# Substitutions in an antibody Fv against bacterial glutaredoxin

Target, a bacterial glutaredoxin: MTPKIEVYTTKTCPYCVRAKALLKSRSIAFQEITIDPNDDLQWDALERRSGMQTVPQIFVDGKILGGYTDLADLDARDRLESLKAG

Starting Fv, with each chain numbered sequentially: VH: QVQLVESGGGVVRPGRSLRLSCAASGFTISNFYMNWVRQAPGKGLEWVAYINPNVNLKTYRDSVKGRFTISRDDSKNTLYLQMNSLRTEDTAVYYCAREPMLSRLDEDSEYGLSVWGLGTTVTVSS VL: DIVMTQSPLSLSVTPGEPASISCRSSQSLVYSDGKSFLDWYLQKPGHSPQLLIYLASNRASGVPDRFSGSGSGTEYTLKISRVEAEDVGVYYCMQNLKDPLTFGQGTKLEIK

Backbone model:
Amino acid sequence: MTPKIEVYTTKTCPYCVRAKALLKSRSIAFQEITIDPNDDLQWDALERRSGMQTVPQIFVDGKILGGYTDLADLDARDRLESLKAG
Amino acid sequence: QVQLVESGGGVVRPGRSLRLSCAASGFTISNFYMNWVRQAPGKGLEWVAYINPNVNLKTYRDSVKGRFTISRDDSKNTLYLQMNSLRTEDTAVYYCAREPMLSRLDEDSEYGLSVWGLGTTVTVSS
Amino acid sequence: DIVMTQSPLSLSVTPGEPASISCRSSQSLVYSDGKSFLDWYLQKPGHSPQLLIYLASNRASGVPDRFSGSGSGTEYTLKISRVEAEDVGVYYCMQNLKDPLTFGQGTKLEIK
């Protein structure tokens, strides 16, 4: 099964741009979900799911993988292969 | 005190199943890569599988794919290895080992398989 | 798979003398961030393996400074400046750059 990747972002977010670029460069499909930075309900809901208060937040099959730094660590070790389509 | 303790080994015939457990204390298992490494009698170390921190991404050596399943129960802080369709070449001492994320090391943290369990013995014999 | 080849596979050392163990990989262990994903482990008789050196040259906590690691690319070396009786066991290199993770065959160190 190909994992479902979700990337939560805001409109003005340099690390979000880097995270998306990294995923694209490795041919990893993802759904981007843009959060309104002023919508406290969206932020509270996201934090309850992930334990994180910043973006980007990258989810794999509904579970938090981490942010950009966590993604970059996986990439540095060539460990993003399991996120690719099949 | 950081500790890993394996259990569930035993003697079984080929084709049977065993489930190994690795109970962790002193740290939260889901924050780390968790690995299984085995050692056949008189032989060297052989990596078997790992599971990613937090997410259910799992990676296996080819010889065990489809037969072994690594998993984690966060509520019990325990790693598992379900071994189905066991073969004589699976006979080994099985170790669990903790691997930190590189991105989350501080200056005093070690990278690599820094914490190992005591091992549990699996013997597959006809 | 990255093949890890250790040499020698066995060595016998007089206490107080140096020892050197080589590890060669079938492809470079240096990734784009410059780190060498090569670790060294010691398994003492009757014990679990223990980490000695991580990322080619960093000593793990509690490892005496007589142990040192060096190397880059495909060739790595573990050196013991003065072997002691407690250093007896089997030494393994391991690469953790690419799946599957792979170990060398092991080098058994014993005292003359």

All structures and effects described here were predicted by computation, and none was measured in an experiment.

## Round 1: heavy R104H

The heavy R104H substitution in CDR-H3 decreased predicted affinity, so the starting design remained the incumbent. The arginine had formed a salt bridge with D70, on a target helix. Histidine could not be placed reliably, but being shorter and mostly uncharged, it was probably a poor replacement in that ion pair.

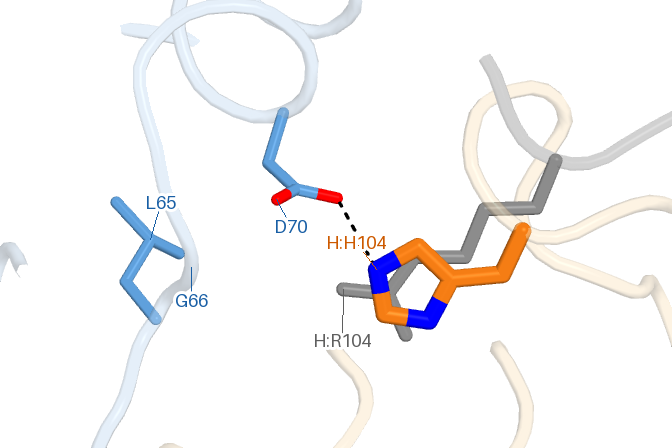
Heavy R104H beside target L65, G66 and D70, with the old side chain in gray, the new one in orange and target residues in blue. Only one of the repeated predictions is pictured each time, with dashes for its possible hydrogen bonds; a bond that most other predictions lack is treated as absent in the text.

## Round 2: heavy Y50V/light Y31F

Predicted affinity decreased when heavy Y50V in CDR-H2 was combined with light Y31F in CDR-L1, and neither was kept. Heavy Y50 had rested against target R79, and light Y31 against target A76. The variant's binding geometry was uncertain. Losing the heavy-chain ring, the light-chain hydroxyl or both could have been responsible.

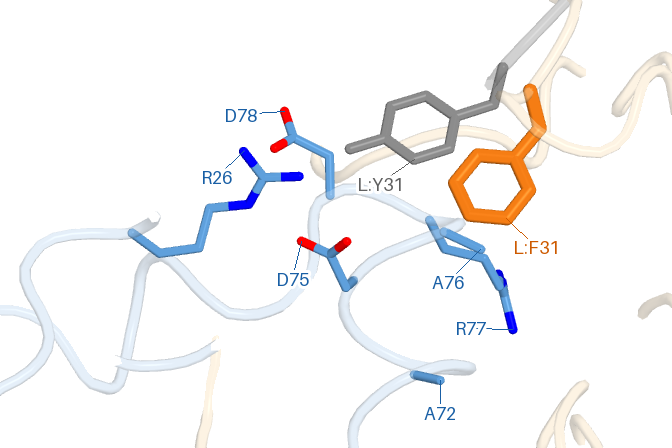
Light Y31F, with the variant superimposed on the incumbent's pose, near target R26, A72, D75, A76, R77 and D78.

## Round 3: heavy S103N

Heavy S103N in CDR-H3 brought a decrease in predicted affinity and was dropped. Serine had lain against target T69 and D73, hydrogen bonding to target D70 and, through its backbone, to D73. No dependable arrangement emerged for asparagine, whose larger amide may have fitted less well against this helix.

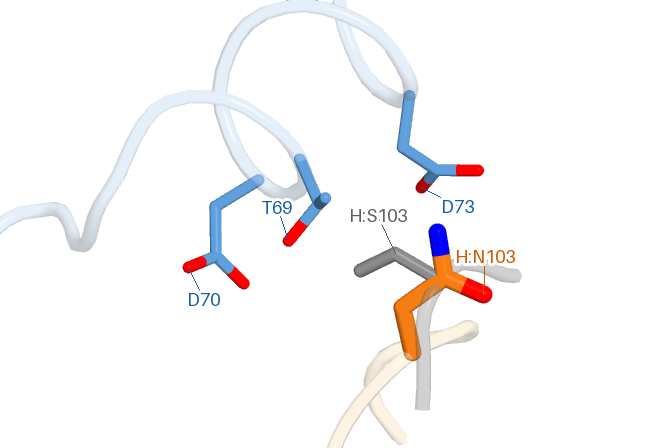
Heavy S103N with target T69, D70 and D73.

## Round 4: light Y31H/L97W

Together, light Y31H/L97W increased predicted affinity, and this variant became the incumbent. In CDR-L1, tyrosine's packing against target A76 gave way to a histidine hydrogen bond with target D73. In CDR-L3, leucine had only grazed target A76, R77 and D78, whereas the broad tryptophan ring settled against A76 and R77.

Elsewhere, heavy E99 lost its salt bridges to target R77 and R79, and heavy M101 lost its packing against target D70. The new contacts apparently outweighed these losses, although neither substitution could be credited separately.

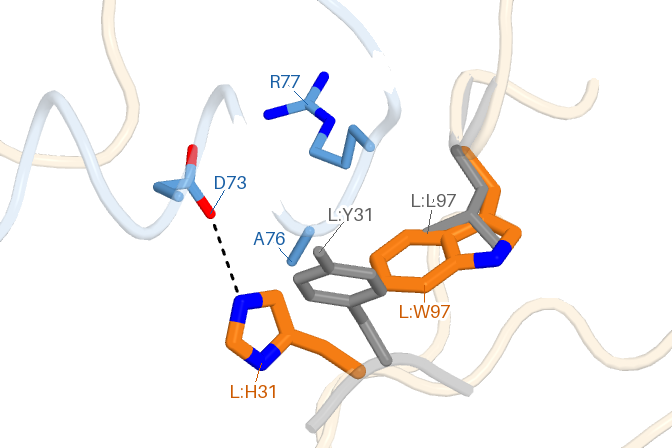
Light Y31H/L97W, with the previous binder superimposed on the new pose, beside target D73, A76 and R77.

## Round 5: heavy V55M

With heavy V55M in CDR-H2, predicted affinity decreased sharply, and valine stayed. It had nestled against V60, K63 and L65 on the target's strands. Methionine's placement was unresolved. Since both side chains are hydrophobic, the result suggested that shape mattered, with a compact, branched residue suiting this patch better than a long, flexible one.

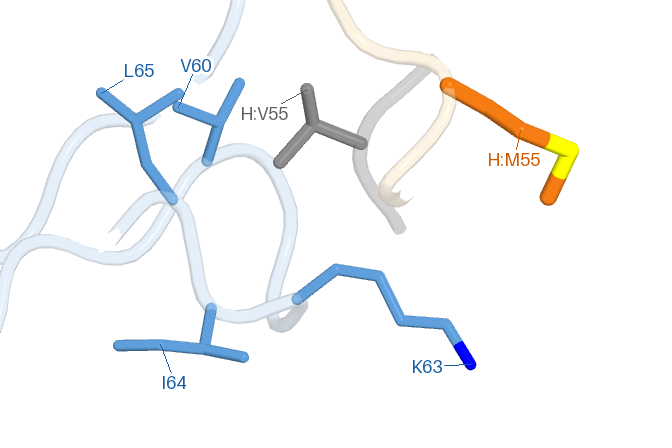
Heavy V55M, overlaid on the incumbent's pose, with target V60, K63, I64 and L65.

## Round 6: light K98L

Light K98L in CDR-L3 caused a large decrease in predicted affinity and was rejected. Lysine had packed against target R77 and D78 and formed a salt bridge with the latter, a loop residue. Leucine's contacts could not be assigned with confidence, but it has no charge to offer an aspartate, which likely contributed to the penalty.

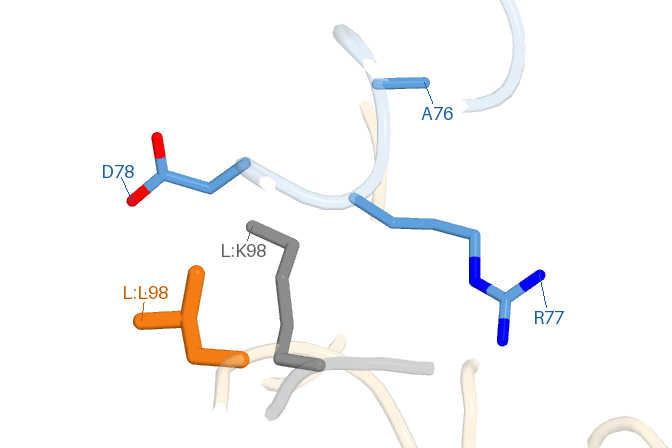
Light K98L near target A76, R77 and D78.

## Round 7: light F37L

Predicted affinity increased with light F37L in CDR-L1, which joined light Y31H/L97W in the incumbent. Phenylalanine had packed against target R77, while the smaller leucine hardly reached it. Reduced contact did not explain the gain, although removing the ring might have given neighboring side chains more room.

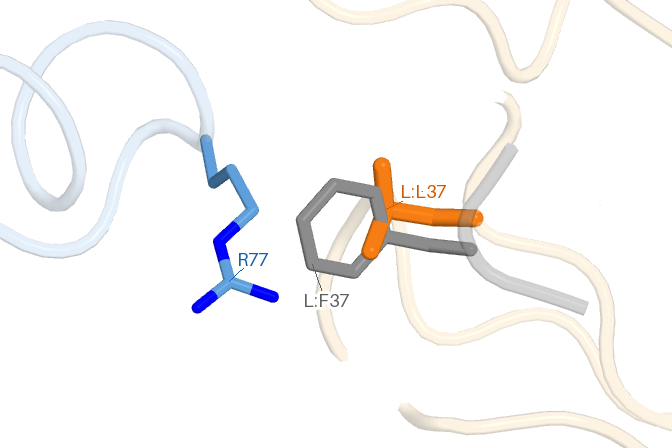
Light F37L beside target R77.

## Round 8: heavy R104T

Heavy R104T decreased predicted affinity steeply, leaving the incumbent in place. The salt bridge from CDR-H3 to target D70 disappeared, and threonine made no persistent contact with the target. Alongside the histidine result, this pointed to a need for reach, positive charge or both.

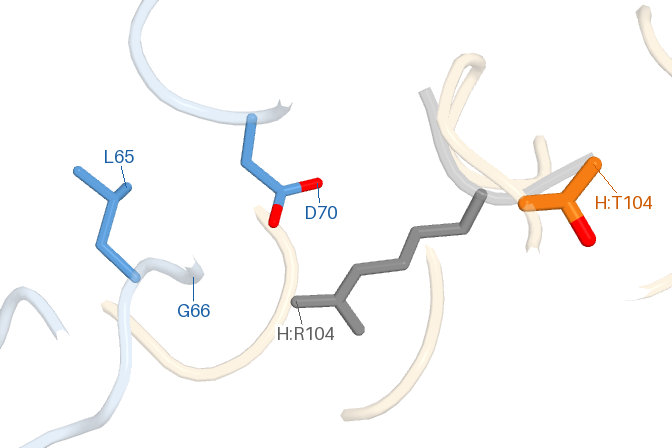
Heavy R104T with target L65, G66 and D70.

## Round 9: heavy N54I

Heavy N54I in CDR-H2 was followed by a large decrease in predicted affinity and was discarded. Both the incumbent's asparagine and the new isoleucine only brushed target K63 and I64, so local contacts explained little.

Farther away, heavy R72 came close to the similarly charged target K63, and light D99 stopped packing against target R79. These shifts may have cost more than was gained from a new hydrogen bond between heavy R104 and the backbone of target L65.

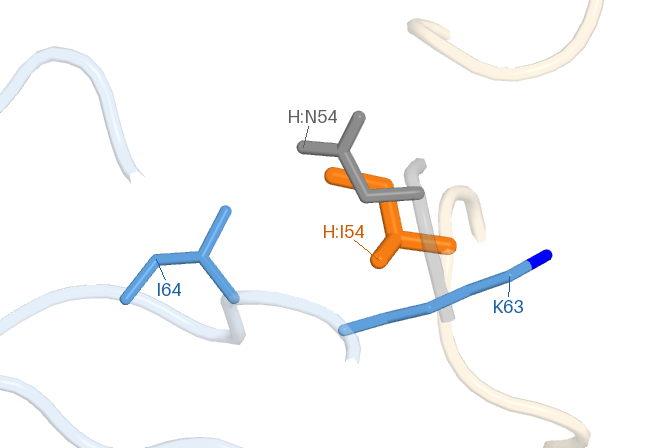
Heavy N54I next to target K63 and I64.

## Round 10: heavy M101W

Predicted affinity decreased with heavy M101W in CDR-H3, so methionine was retained. It had lain against D70 on the target helix, whereas tryptophan packed against target L65 on a strand. The rigid, bulky ring may have been unable to occupy the space that suited flexible methionine.

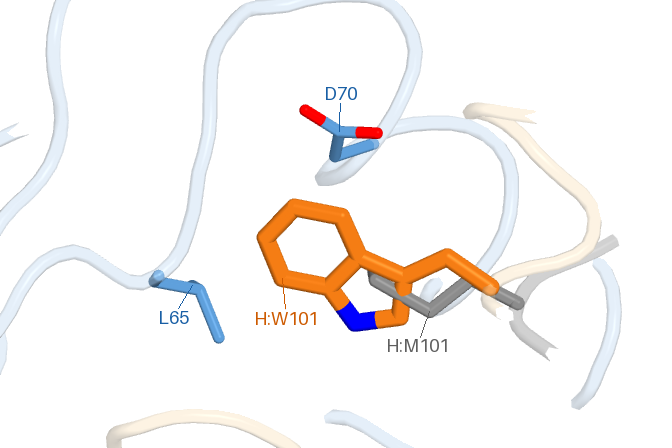
Heavy M101W with target L65 and D70.

## Round 11: heavy N52V

Heavy N52V in CDR-H2 increased predicted affinity and was carried forward with the light-chain substitutions. Asparagine had made only glancing contact with target L74, and valine had no consistent target partner.

The benefit therefore seemed indirect. Heavy Y33 gained a hydrogen bond to target R79, heavy M101 gained packing against target L74, and heavy R104 formed a hydrogen bond to the backbone of target L65. Light K98 lost its packing against target D78 but kept the salt bridge. Valine may have helped the surrounding loops settle onto the target.

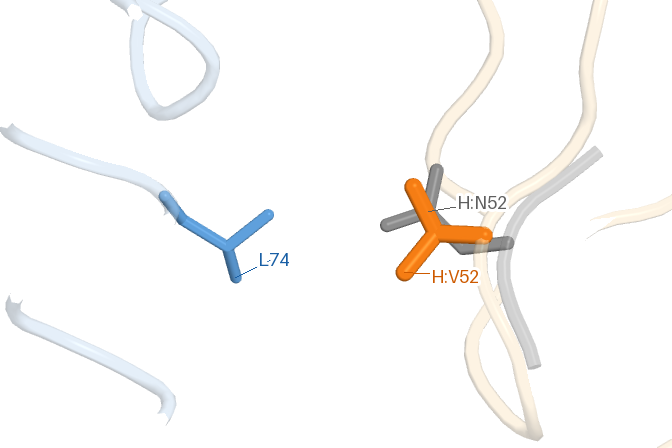
Heavy N52V near target L74.

## Round 12: heavy N54W

After heavy N54W, predicted affinity decreased greatly, and the incumbent stood. In this background, the CDR-H2 asparagine had hydrogen bonded to the backbone of target I64. Tryptophan lost that bond and merely skimmed target K63 and I64. Taken with the isoleucine variant, this suggested that a small polar residue suited the strand better than hydrophobic bulk.

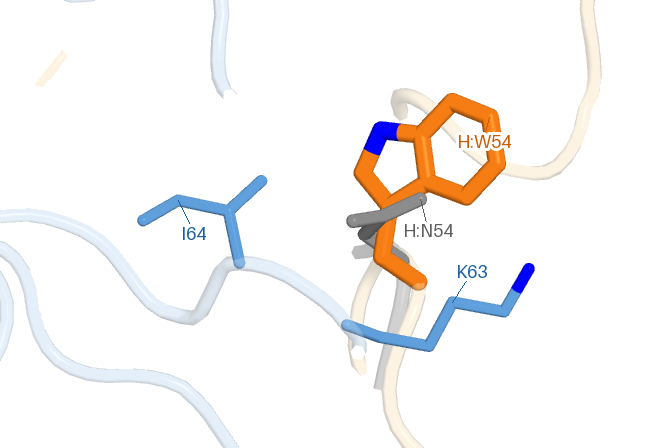
Heavy N54W beside target K63 and I64.

## Round 13: light K98R

Light K98R left predicted affinity essentially unchanged, so lysine remained in CDR-L3. Arginine preserved the salt bridge with target D78 and the hydrogen bond to the backbone of target A76, though not the packing against target R77. The contrast with leucine implied that positive charge mattered more than which residue supplied it.

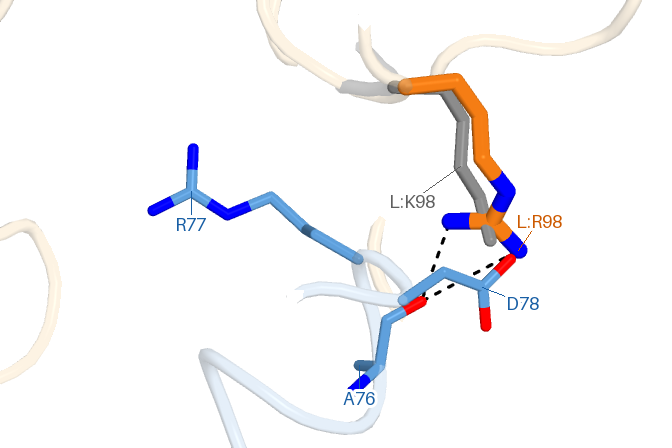
Light K98R with target A76, R77 and D78.

## Round 14: heavy S103R

Heavy S103R sharply decreased predicted affinity and was not adopted. Arginine still packed against target D70 and replaced serine's hydrogen bond to it with a salt bridge. Heavy L57 also gained packing against target S82, as did light K98 against target D78.

However, the contacts that had arrived with heavy N52V vanished: heavy Y33 to target R79, heavy M101 to target L74, and heavy R104 to target L65. Fitting a long side chain here probably displaced its neighbors, despite the complementary charge.

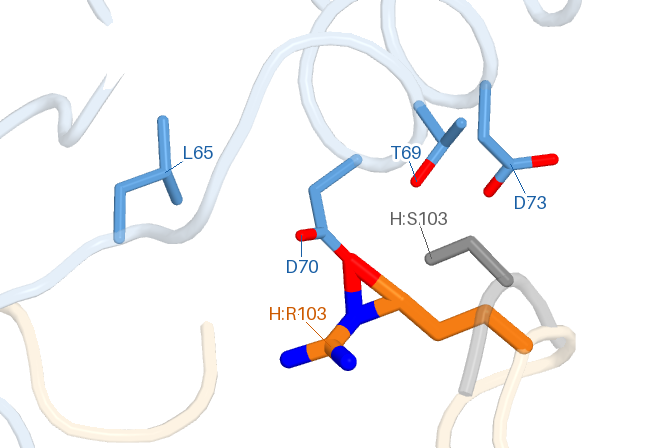
Heavy S103R near target L65, T69, D70 and D73.

## Round 15: heavy Y33N

Heavy Y33N in CDR-H1 produced a large decrease in predicted affinity, and tyrosine was kept. Its hydrogen bond to target R79 was lost, with the shorter asparagine scarcely reaching target R77 and R79. Heavy R104 also lost its packing against target D70. Heavy E99 regained salt bridges to both target arginines, but these apparently could not make up for tyrosine's reach.

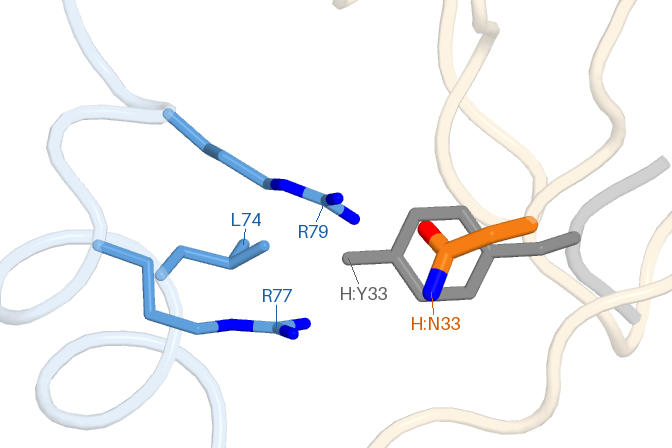
Heavy Y33N with target L74, R77 and R79.

## Round 16: heavy S103D

Predicted affinity decreased steeply with heavy S103D, which was set aside. Where serine had hydrogen bonded to and packed against target D70, aspartate brought a negative charge close to it, making repulsion a likely cause. The same heavy Y33, M101 and R104 contacts that were lost with heavy S103R disappeared again.

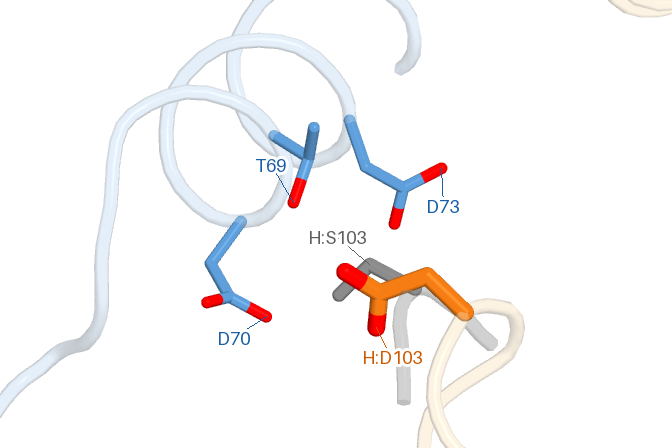
Heavy S103D beside target T69, D70 and D73.

## Round 17: heavy S103T

With heavy S103T, predicted affinity stayed about level, and the incumbent kept its serine. Threonine maintained the hydrogen bond and packing with target D70 and added packing against target D73. Heavy N54 gained packing against target I64, while heavy M101 and R104 lost theirs against target L74 and D70, respectively. Preserving a small hydroxyl side chain plausibly explained the tolerance.

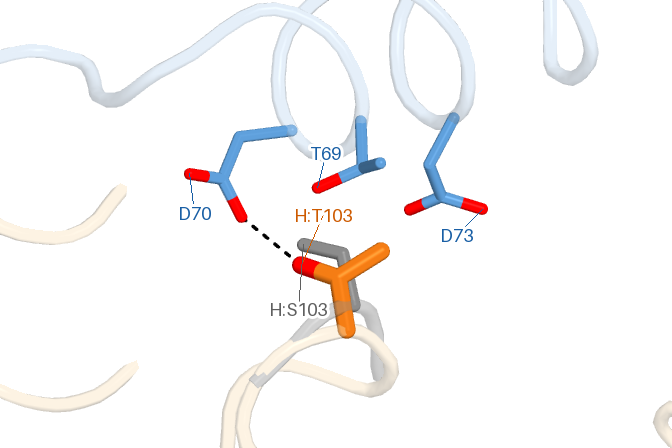
Heavy S103T with target T69, D70 and D73.

## The final design

The best design carried heavy N52V and light Y31H/F37L/L97W. Its predicted affinity was greatly increased over the start, and its interface was modelled with confidence.

Final Fv: VH: QVQLVESGGGVVRPGRSLRLSCAASGFTISNFYMNWVRQAPGKGLEWVAYIVPNVNLKTYRDSVKGRFTISRDDSKNTLYLQMNSLRTEDTAVYYCAREPMLSRLDEDSEYGLSVWGLGTTVTVSS VL: DIVMTQSPLSLSVTPGEPASISCRSSQSLVHSDGKSLLDWYLQKPGHSPQLLIYLASNRASGVPDRFSGSGSGTEYTLKISRVEAEDVGVYYCMQNWKDPLTFGQGTKLEIK

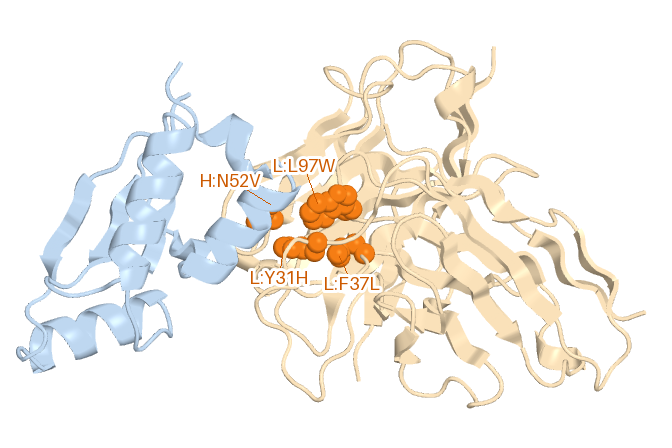
The whole final complex, with the target in pale blue, the binder in pale orange and side chains that differ from the start as orange spheres.

## What this target wants from a binder

At the target's acidic residues, the predictions favored a long, positive side chain at heavy 104 for D70, and lysine or arginine at light 98 for D78. Heavy 103 also faced target D70 but preferred a small hydroxyl, either serine or threonine, over asparagine, arginine or aspartate.

Along the target's strands, they favored compact, hydrophobic valine at heavy 55 and polar asparagine at heavy 54. Flexible methionine at heavy 101 suited target D70 and L74. Tyrosines at heavy 33 and 50 reached target R79, although only the former was changed in isolation.

Around target D73, A76 and R77, light H31 and W97 were favored as a pair. Leucine at light 37 and valine at heavy 52 were also preferred, despite making little direct contact.

The models argued against removing the positive charges at heavy 104 and light 98, shortening heavy Y33, or adding hydrophobic bulk at heavy 54, 55 or 101. Even a new salt bridge did not raise predicted affinity when established contacts were lost along with it.